# A nanobody against a Priestia megaterium phosphotransferase family protein

Our target is a phosphotransferase family protein from Priestia megaterium: MGRLLAGIHDAKCPEQLVSEHPWIHRTLQEAQYNLTHYQVDGNQQLLKQLQKQNMICRKEVLIHGDYTIDNVLVHDGRITAVIDWSGGTCGDARYDMALAVRFEGGIFTGKERAAFFKGYGKQISQHEFCYFAEGLYEFF

Our starting nanobody, numbered sequentially rather than by an antibody scheme, is: DVQLQESGGGLVQAGGSLRLSCAASGSIDSYIMIGWWRQAPGKEREFVARIFLGPSTKLADSVKGRFTISIDSAENTLALQMNRLKPEDTAVYYCFAVDDDLYWGQGTQVTVSS

Co-folded model of the target and the binder:
């Protein structure tokens, strides 16, 4: 999964998906919209806390937007497809990375996660993981 | 540096209760996440419960309805109330906290006899 995701993030982001507004700010607005209009796992108090965290904007790349193990198809130990691109946009690579290693418990540990980051070529912090995988994702 | 110290472990009969505490060296309200993992003999460490950004709690499916996680801001402690204990709950219980990094406590043994 890690090498494949690095390849996705190295691809040129289509101009139709580029926005003047930073991805994190747009995504927090979408989280508020979803909280108001749909059934989501997050709540208003959590969203206020995420807004307070002042997550620093990073260079935007093409992201999948829901890069979880459920959206990666495997046959005979090989990845054959990545599905459910409905959230694809120009955005923060850390979001895809956090979702890729998302596991019960709210922290990332273990050999499988180390192997993912080795394949990807970069790592995220535990704080970044918590923010994206345990926080922001609760609204999507 | 964050230092975490667990207490409250011990031996209890099945169906009984225990309350674990975790004392933190820094302000417990300042961590983005704090919680509990456990490790049974011969098994990998597994998630039990955590509090994220204060309002968001999550428990493992195996302990939902039996365990409760809470923060006591006045005592600067994290608590795990464990009710209706089963032999399968026997493990070393570790407190963890996240600020920029992940920190673990030393662990406290919980043994549930049948």
């Amino acid at each position: 999964m890690g090498r494949l995701l690095a390849g996705i993030h190295d691809a040129k982001c289509p101009e139709q998906l580029v926005s003047e507004h930073p991805w994190i700010h747009r995504t927090l607005q979408e989280a508020q919209y979803n909280l108001t209009h749909y059934q989501v796992d997050g709540n208003q108090q959590l969203l206020k806390q995420l807004q307070k965290q002042n997550m620093i904007c990073r260079k935007e790349v093409l992201i999948h937007g829901d890069y979880t193990i459920d959206n990666v198809l495997v046959h005979d130990g090989r990845i054959t497809a990545v599905i459910d691109w409905s959230g694809g946009t120009c955005g923060d690579a850390r979001y895809d990375m956090a979702l890729a290693v998302r596991f019960e418990g709210g922290i990332f540990t273990g050999k499988e996660r180390a192997a993912f980051f080795k394949g990807y070529g970069k790592q995220i912090s535990q704080h970044e993981f918590c923010y994206f995988a345990e926080g922001l994702y609760e609204f999507f | 540096d964050v230092q975490l110290q667990e207490s409250g472990g011990g031996l209890v009969q099945a169906g009984g209760s225990l309350r674990l505490s975790c004392a933190a060296s820094g302000s417990i309200d300042s961590y983005i996440m704090i919680g509990w993992w456990r490790q049974a003999p011969g098994k990998e460490r597994e998630f039990v419960a955590r509090i994220f950004l204060g309002p968001s709690t999550k428990l493992a499916d195996s302990v939902k309805g039996r365990f409760t996680i809470s923060i006591d801001s006045a005592e600067n402690t994290l608590a795990l109330q464990m009710n209706r204990l089963k032999p399968e709950d026997t493990a070393v219980y570790y407190c963890f906290a996240v600020d920029d990094d992940l920190y673990w406590g030393q662990g406290t043994q919980v043994t549930v006899s049948s």

Every structure and binding effect here comes from building and evaluating computer models, and none is measured.

## CDR1 and the target surface around Cys130

We begin with methionine 33 to leucine, leucine 53 to tryptophan and leucine 102 to isoleucine. In our template, the starting nanobody, Met33 rests on target Gly106, Cys130 and Glu134, Leu53 on target Leu46, Gln49 and Leu50, and Leu102 on target Ile107 and Gln126.

The mutant scores below the template, and its position on the target is uncertain. All three side chains stay hydrophobic, so shape may be the problem.

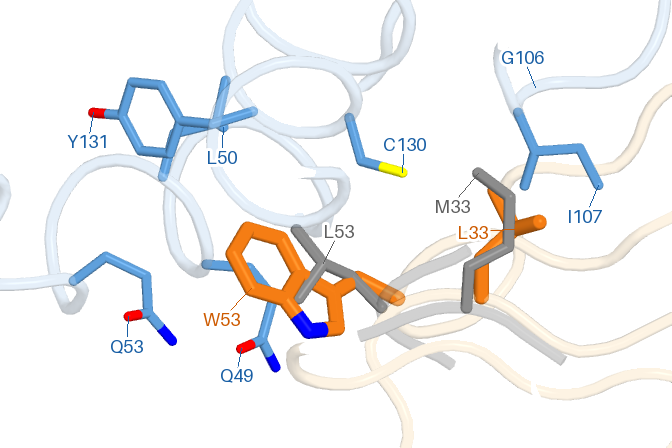
Methionine 33 to leucine and leucine 53 to tryptophan near target Leu50 and Cys130, with old side chains gray, new ones orange and target residues blue. The close-ups each come from a single predicted structure, whose polar contacts are dashed; the text goes by what most predictions agree on, which may be fewer bonds.

Next come methionine 33 to valine, aspartate 100 to leucine and leucine 102 to arginine. Met33 and Leu102 have the contacts we just met, while Asp100 only grazes target Ser125, Gln126 and His127.

Computed binding goes down sharply. Without a reliable complex we can only guess: valine may be too short, or arginine too polar for target Ile107.

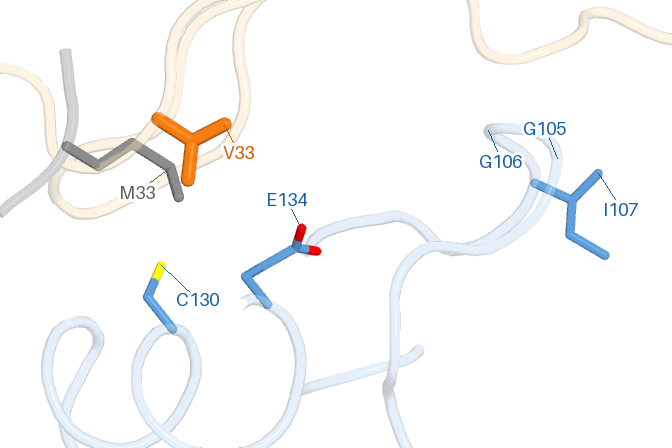
Methionine 33 to valine near target Gly106, Cys130 and Glu134.

Now take isoleucine 32 to tyrosine, serine 56 to tyrosine and aspartate 100 to glutamine. Ile32 lies against target His127 and Cys130, Ser56 in CDR2 has no steady partner, and Asp100 sits at the fringe.

This combination is expected to enhance affinity, and it becomes the template. Tyr32 adds target Gln53 and a hydrogen bond to the backbone of target Tyr131, while Gln100 settles against target His127. Tyr56 covers target Gly42, Asn43, Leu46 and Glu138, hydrogen bonding to Glu138 and the Asp41 backbone. Elsewhere, binder Trp37 gains a hydrogen bond to the target's Gly105 backbone, and binder Lys58 a salt bridge to target Glu138. The new patch under Tyr56 is a plausible contributor, but we cannot separate the three mutations.

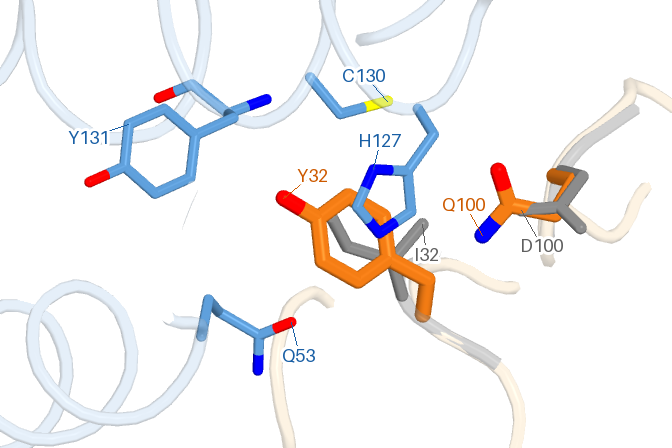
Isoleucine 32 to tyrosine and aspartate 100 to glutamine near target Gln53, His127 and Tyr131.

## CDR2 and the target helices at Leu46 and Glu134

Consider tyrosine 32 to isoleucine, phenylalanine 52 to leucine and glutamine 100 to asparagine. Tyr32 and Gln100 both touch target His127, and Phe52 spans target Leu46, Cys130, Glu134 and Gly135.

The predicted effect is negative. Ile32 lacks tyrosine's hydrogen bond, Leu52 keeps only target Leu46 and Glu134, and Asn100 hardly reaches the target. Binder Trp37 also loses its hydrogen bond, so several small losses may be adding up.

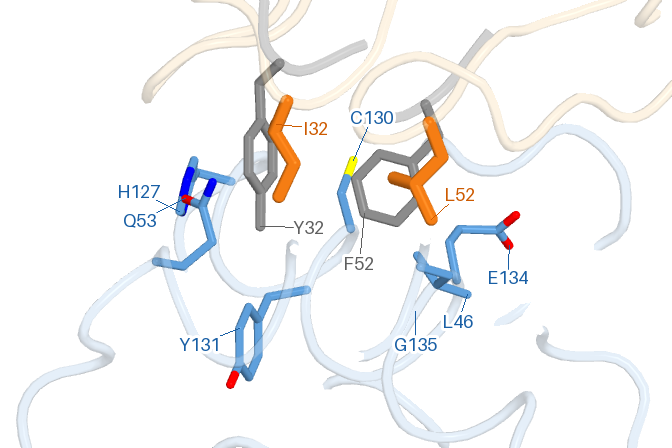
Phenylalanine 52 to leucine and tyrosine 32 to isoleucine near target Leu46, His127 and Glu134.

What about phenylalanine 52 to leucine alone, replacing the ring between target Leu46 and Glu134?

It scores far below the template, with no dependable placement. The ring seems to matter in this setting, although the milder result of the previous mutant suggests that leucine's cost depends on its neighbors.

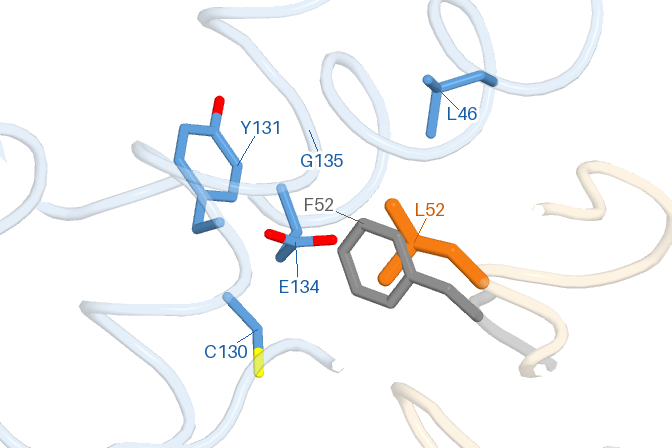
Phenylalanine 52 to leucine near target Leu46, Cys130, Glu134 and Gly135.

The next mutant combines arginine 50 to histidine, phenylalanine 52 to tryptophan and aspartate 101 to leucine. Arg50 forms a salt bridge with target Glu134, which Phe52 also touches. Asp101 makes no lasting contact.

These mutations are expected to reduce affinity greatly. The new contacts are uncertain, but a shorter, mostly neutral histidine probably gives up the salt bridge, and tryptophan may crowd the site.

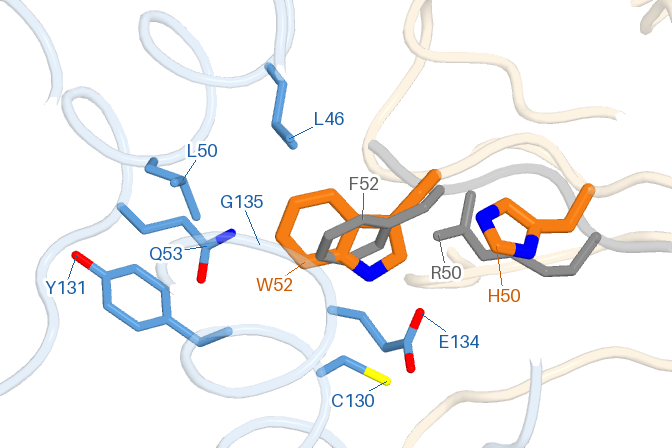
Phenylalanine 52 to tryptophan and arginine 50 to histidine near target Leu46 and Glu134.

## CDR3 and the CDR2 rim

In CDR3, we try leucine 102 to histidine. The leucine leans on target Ile107 and Gln126.

Computed binding goes down. His102 keeps target Gln126 but loses Ile107, which suggests that this hydrophobic spot prefers a nonpolar partner.

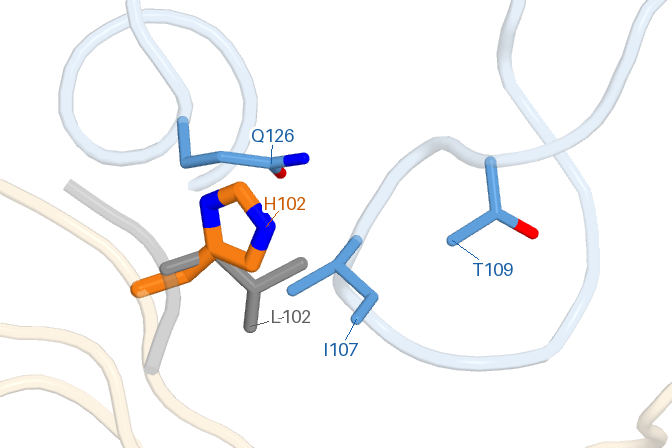
Leucine 102 to histidine near target Ile107, Thr109 and Gln126.

Here we have tyrosine 56 to isoleucine, phenylalanine 96 to glycine and aspartate 101 to alanine. Tyr56 hydrogen bonds to target Asp41 and Glu138, Phe96 covers target Ile107, and Asp101 has no regular partner.

The predicted effect is strongly negative. Ile56 touches only target Gln45 and Leu46, Gly96 holds nothing, and binder Tyr32, Trp37 and Phe52 lose interactions too. Removing either aromatic side chain could account for the drop.

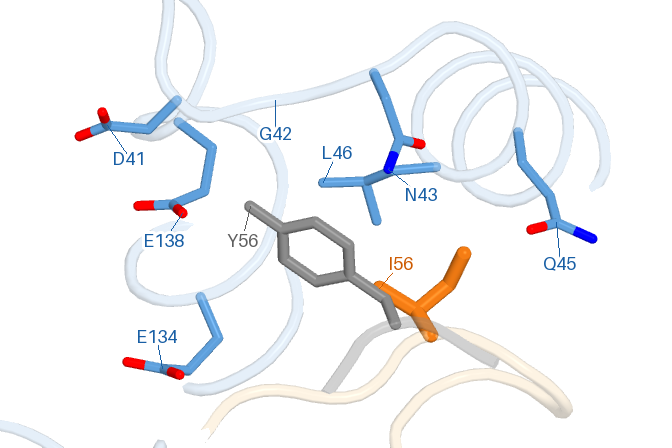
Tyrosine 56 to isoleucine near target Asp41, Gln45, Leu46 and Glu138.

Tyrosine 56 to isoleucine appears again, now with proline 55 to arginine and phenylalanine 96 to isoleucine. Pro55 sits against target Gln45, and the two aromatics have the partners just described.

This mutant scores well below the template and cannot be placed with confidence. It removes the same two rings, a possible common cause, though arginine may also disturb the loop.

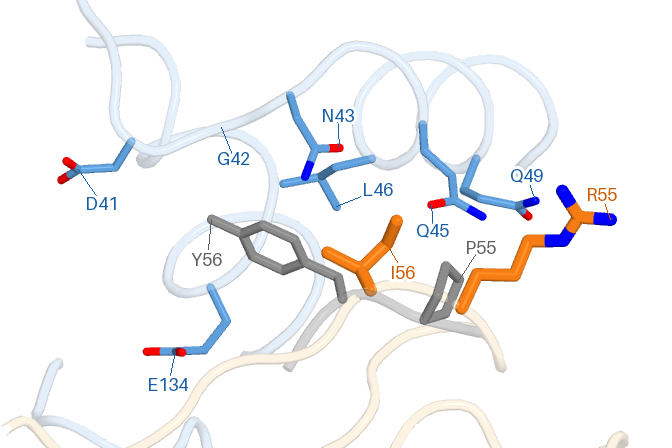
Tyrosine 56 to isoleucine and proline 55 to arginine near target Asp41, Gln45 and Leu46.

We move to lysine 58 to leucine, aspartate 99 to proline and leucine 102 to glutamate. Lys58 pairs with target Glu134 and Glu138, despite the nearby positive charge of target Arg102. Asp99 brushes target His127, and Leu102 meets target Ile107 and Gln126.

The set is expected to hurt badly, and no trustworthy complex emerges. Lost salt bridges, a constrained loop and a charge beside target Ile107 are all candidate reasons.

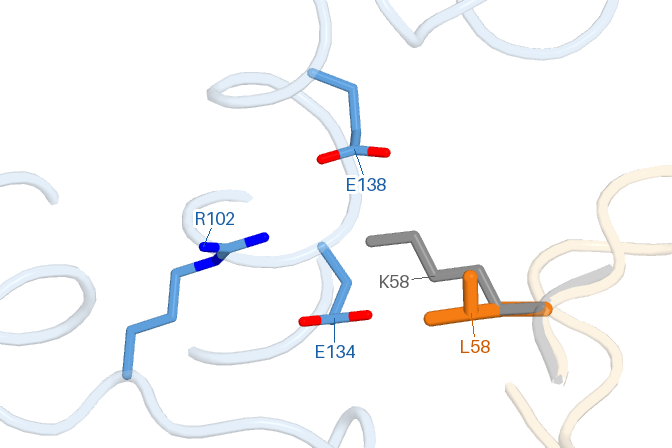
Lysine 58 to leucine, overlaid on the template's pose, near target Arg102, Glu134 and Glu138.

Now consider phenylalanine 52 to leucine, proline 55 to valine and aspartate 99 to glutamate. Phe52 still spans target Leu46, Cys130, Glu134 and Gly135, Pro55 touches target Gln45, and Asp99 skims target His127.

Computed binding goes up, and all three mutations enter the template. Leu52 keeps only target Leu46 and Glu134, Val55 reaches both Gln45 and Gln49 on the target, and Glu99 stays peripheral. Binder Val98 gains target His127 and Cys130, while binder Leu53 lets go of target Leu50. So a mutation that is costly alone can belong to a favorable set. Perhaps replacing proline lets CDR2 settle around the smaller leucine, but no mutant tests that separately.

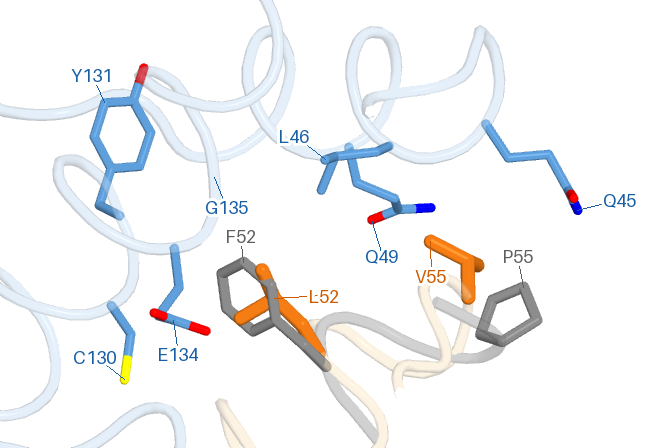
Phenylalanine 52 to leucine and proline 55 to valine near target Gln45, Leu46, Gln49 and Glu134.

## The target helix from His127 to Glu138

On this template we try methionine 33 to histidine, valine 98 to tyrosine and glutamine 100 to methionine. Met33 and Val98 both press on target Cys130, and Gln100 now hydrogen bonds to target His127.

The mutant is expected to reduce affinity substantially. Its contacts are unresolved, but rings may fit poorly around target Cys130, and methionine lacks glutamine's polar amide.

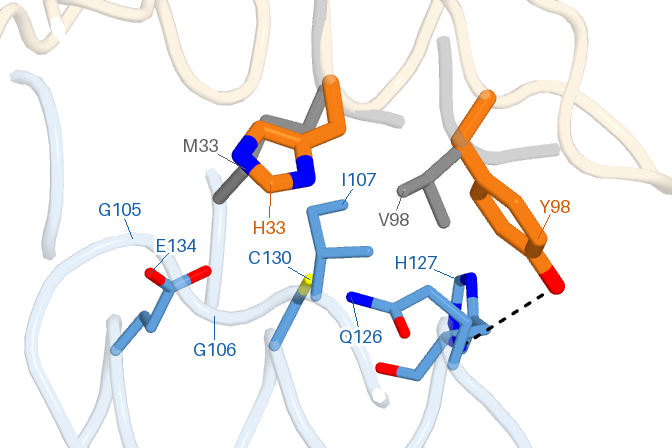
Valine 98 to tyrosine and methionine 33 to histidine near target Gly106, His127 and Cys130.

Next are arginine 50 to histidine, tyrosine 56 to leucine and phenylalanine 96 to proline. On the target, the old residues hold Glu134, the patch around Asp41 and Glu138, and Ile107, respectively.

Computed binding goes down steeply. His50 touches target Glu134 and hydrogen bonds to the Gly105 backbone, but the salt bridge is gone. Leu56 retains only target Leu46, Pro96 has no steady contact, and binder Met33 loses its packing. Apparently the new hydrogen bond cannot offset so much.

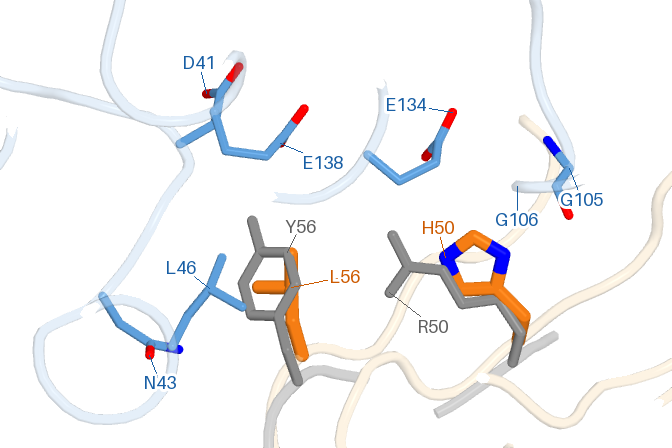
Tyrosine 56 to leucine and arginine 50 to histidine near target Leu46, Gly105 and Glu134.

Now we take tyrosine 32 to isoleucine by itself. In this template, the tyrosine lies against target Gln53, His127, Cys130 and Tyr131.

The mutant scores above the template and replaces it. Ile32 keeps those partners except Gln53. Meanwhile binder Leu52 gains target Cys130, binder Leu53 recovers target Leu50, and binder Gln100 forms a backbone-to-backbone hydrogen bond with target His127. Returning to the smaller starting residue may let the neighboring loops seat more closely.

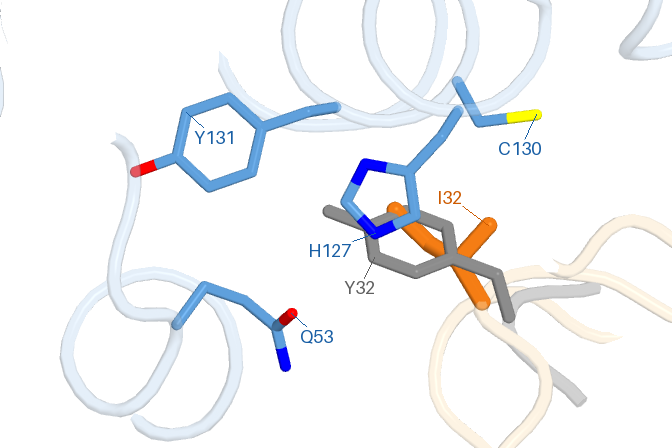
Tyrosine 32 to isoleucine near target Gln53, His127, Cys130 and Tyr131.

And isoleucine 32 to glutamate, at that same contact with target His127, Cys130 and Tyr131?

Here the predicted effect is large and negative. Glu32 hydrogen bonds to target His127 and still touches Cys130, but it leaves Tyr131. Binder Leu52, Leu53 and Val98 also lose contacts, although Tyr56 gains packing against target Asp41. Partly burying a charge probably costs more than the hydrogen bond returns.

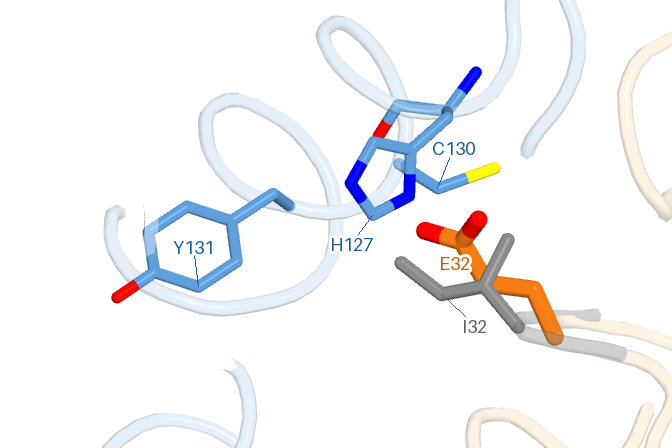
Isoleucine 32 to glutamate near target His127, Cys130 and Tyr131.

We turn to arginine 50 to glutamine, leucine 53 to serine and glutamate 99 to glycine. Arg50 pairs with target Glu134, Leu53 covers target Gln49, Leu50 and Gln53, and Glu99 grazes target His127.

Together they are expected to hurt. Gln50 hydrogen bonds to target Glu134 and the Gly106 backbone, and binder Lys58 picks up a salt bridge to that glutamate. Ser53 hydrogen bonds to target Gln53 but loses Leu50. Binder Leu52 and Gln100 give up their recent gains. The added polar contacts seem not to replace the arginine and the lost packing.

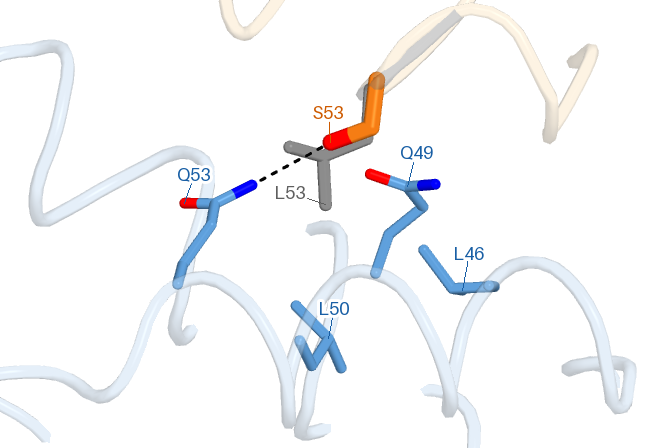
Leucine 53 to serine near target Gln49, Leu50 and Gln53.

Another mutant carries methionine 33 to leucine, valine 98 to leucine and leucine 102 to valine. Met33 touches target Gly106, Cys130 and Glu134, Val98 meets target Gln126, His127 and Cys130, and Leu102 rests on target Ile107 and Gln126.

It scores far below the template. Val102 keeps both partners, but Leu33 loses target Glu134, and Leu98 retains only target Gln126. Binder Ile32 and Leu52 also come away from target Cys130. This surface appears to need a particular shape as well as hydrophobicity.

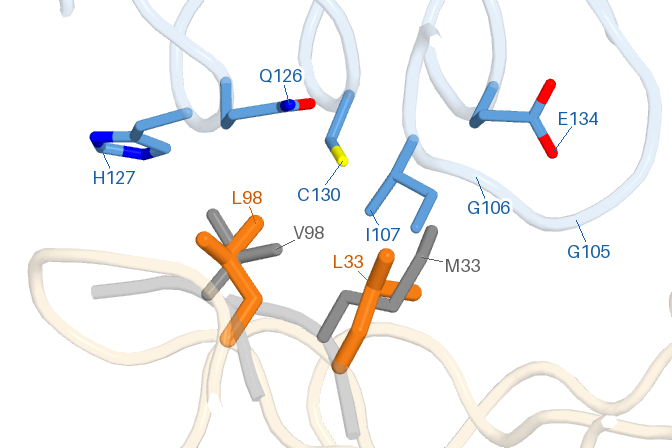
Methionine 33 to leucine and valine 98 to leucine near target Gln126, Cys130 and Glu134.

Now try glutamate 99 to leucine, where the glutamate only brushes target His127.

Computed binding is essentially unchanged, and the template stays. Leucine makes the same glancing contact, so the interface probably draws little from either side chain.

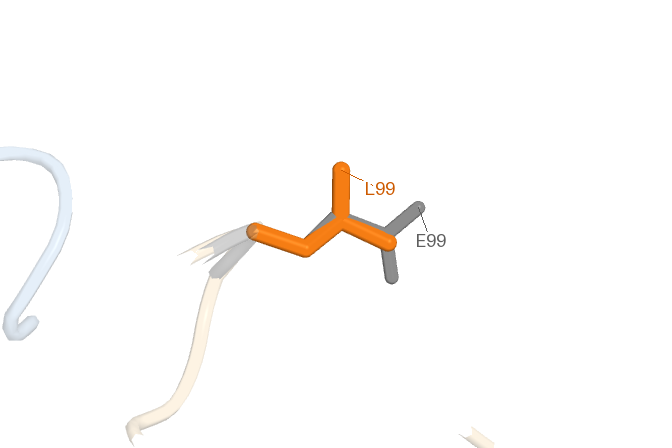
Glutamate 99 to leucine, with no target residue close enough to be drawn.

## What the target wants from a binder

The best design is the template produced by the lone mutation of tyrosine 32 to isoleucine, and it scores far above the start. It carries phenylalanine 52 to leucine, proline 55 to valine, serine 56 to tyrosine, aspartate 99 to glutamate and aspartate 100 to glutamine.

Its sequence is: DVQLQESGGGLVQAGGSLRLSCAASGSIDSYIMIGWWRQAPGKEREFVARILLGVYTKLADSVKGRFTISIDSAENTLALQMNRLKPEDTAVYYCFAVEQDLYWGQGTQVTVSS

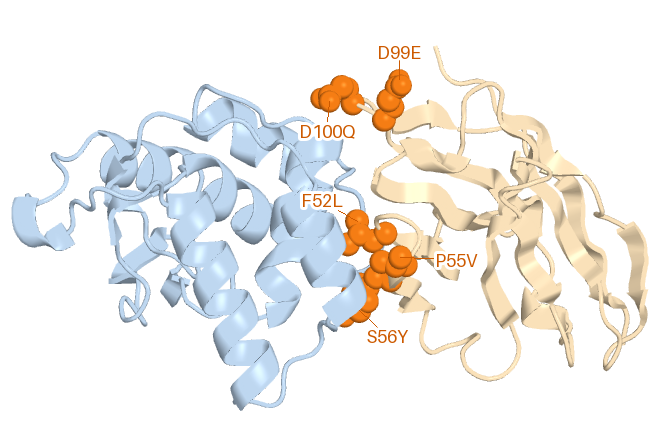
The whole final complex, with the target pale blue, the binder pale orange and side chains that differ from the start as orange spheres.

The predictions favor closely fitted nonpolar side chains around target Cys130, supplied by binder Ile32, Met33, Leu52 and Val98. Leucine at 52 is favored only in the company of Val55 and Glu99. Binder Leu53 and Val55 cover the helix around target Gln49. The target loop from Phe103 to Ile107 takes aromatic and aliphatic partners, namely binder Trp37, Phe47, Phe96, Leu102 and Trp104, although the framework residues among them are never varied.

For polar contacts, the favored design has a tyrosine at 56 to reach target Glu138 and the Asp41 backbone, positive charges at 50 and 58 facing target Glu134 and Glu138, and Gln100 against target His127. Much of this evidence comes from combined mutations, while a single mutation suggests that position 99 has some freedom.

The predictions argue against glutamate at binder position 32 and histidine at 102. They also disfavor combinations that strip the rings from 56 and 96, remove the charge at 50 or 58, or reshape 33 and 98, even with other hydrophobic side chains.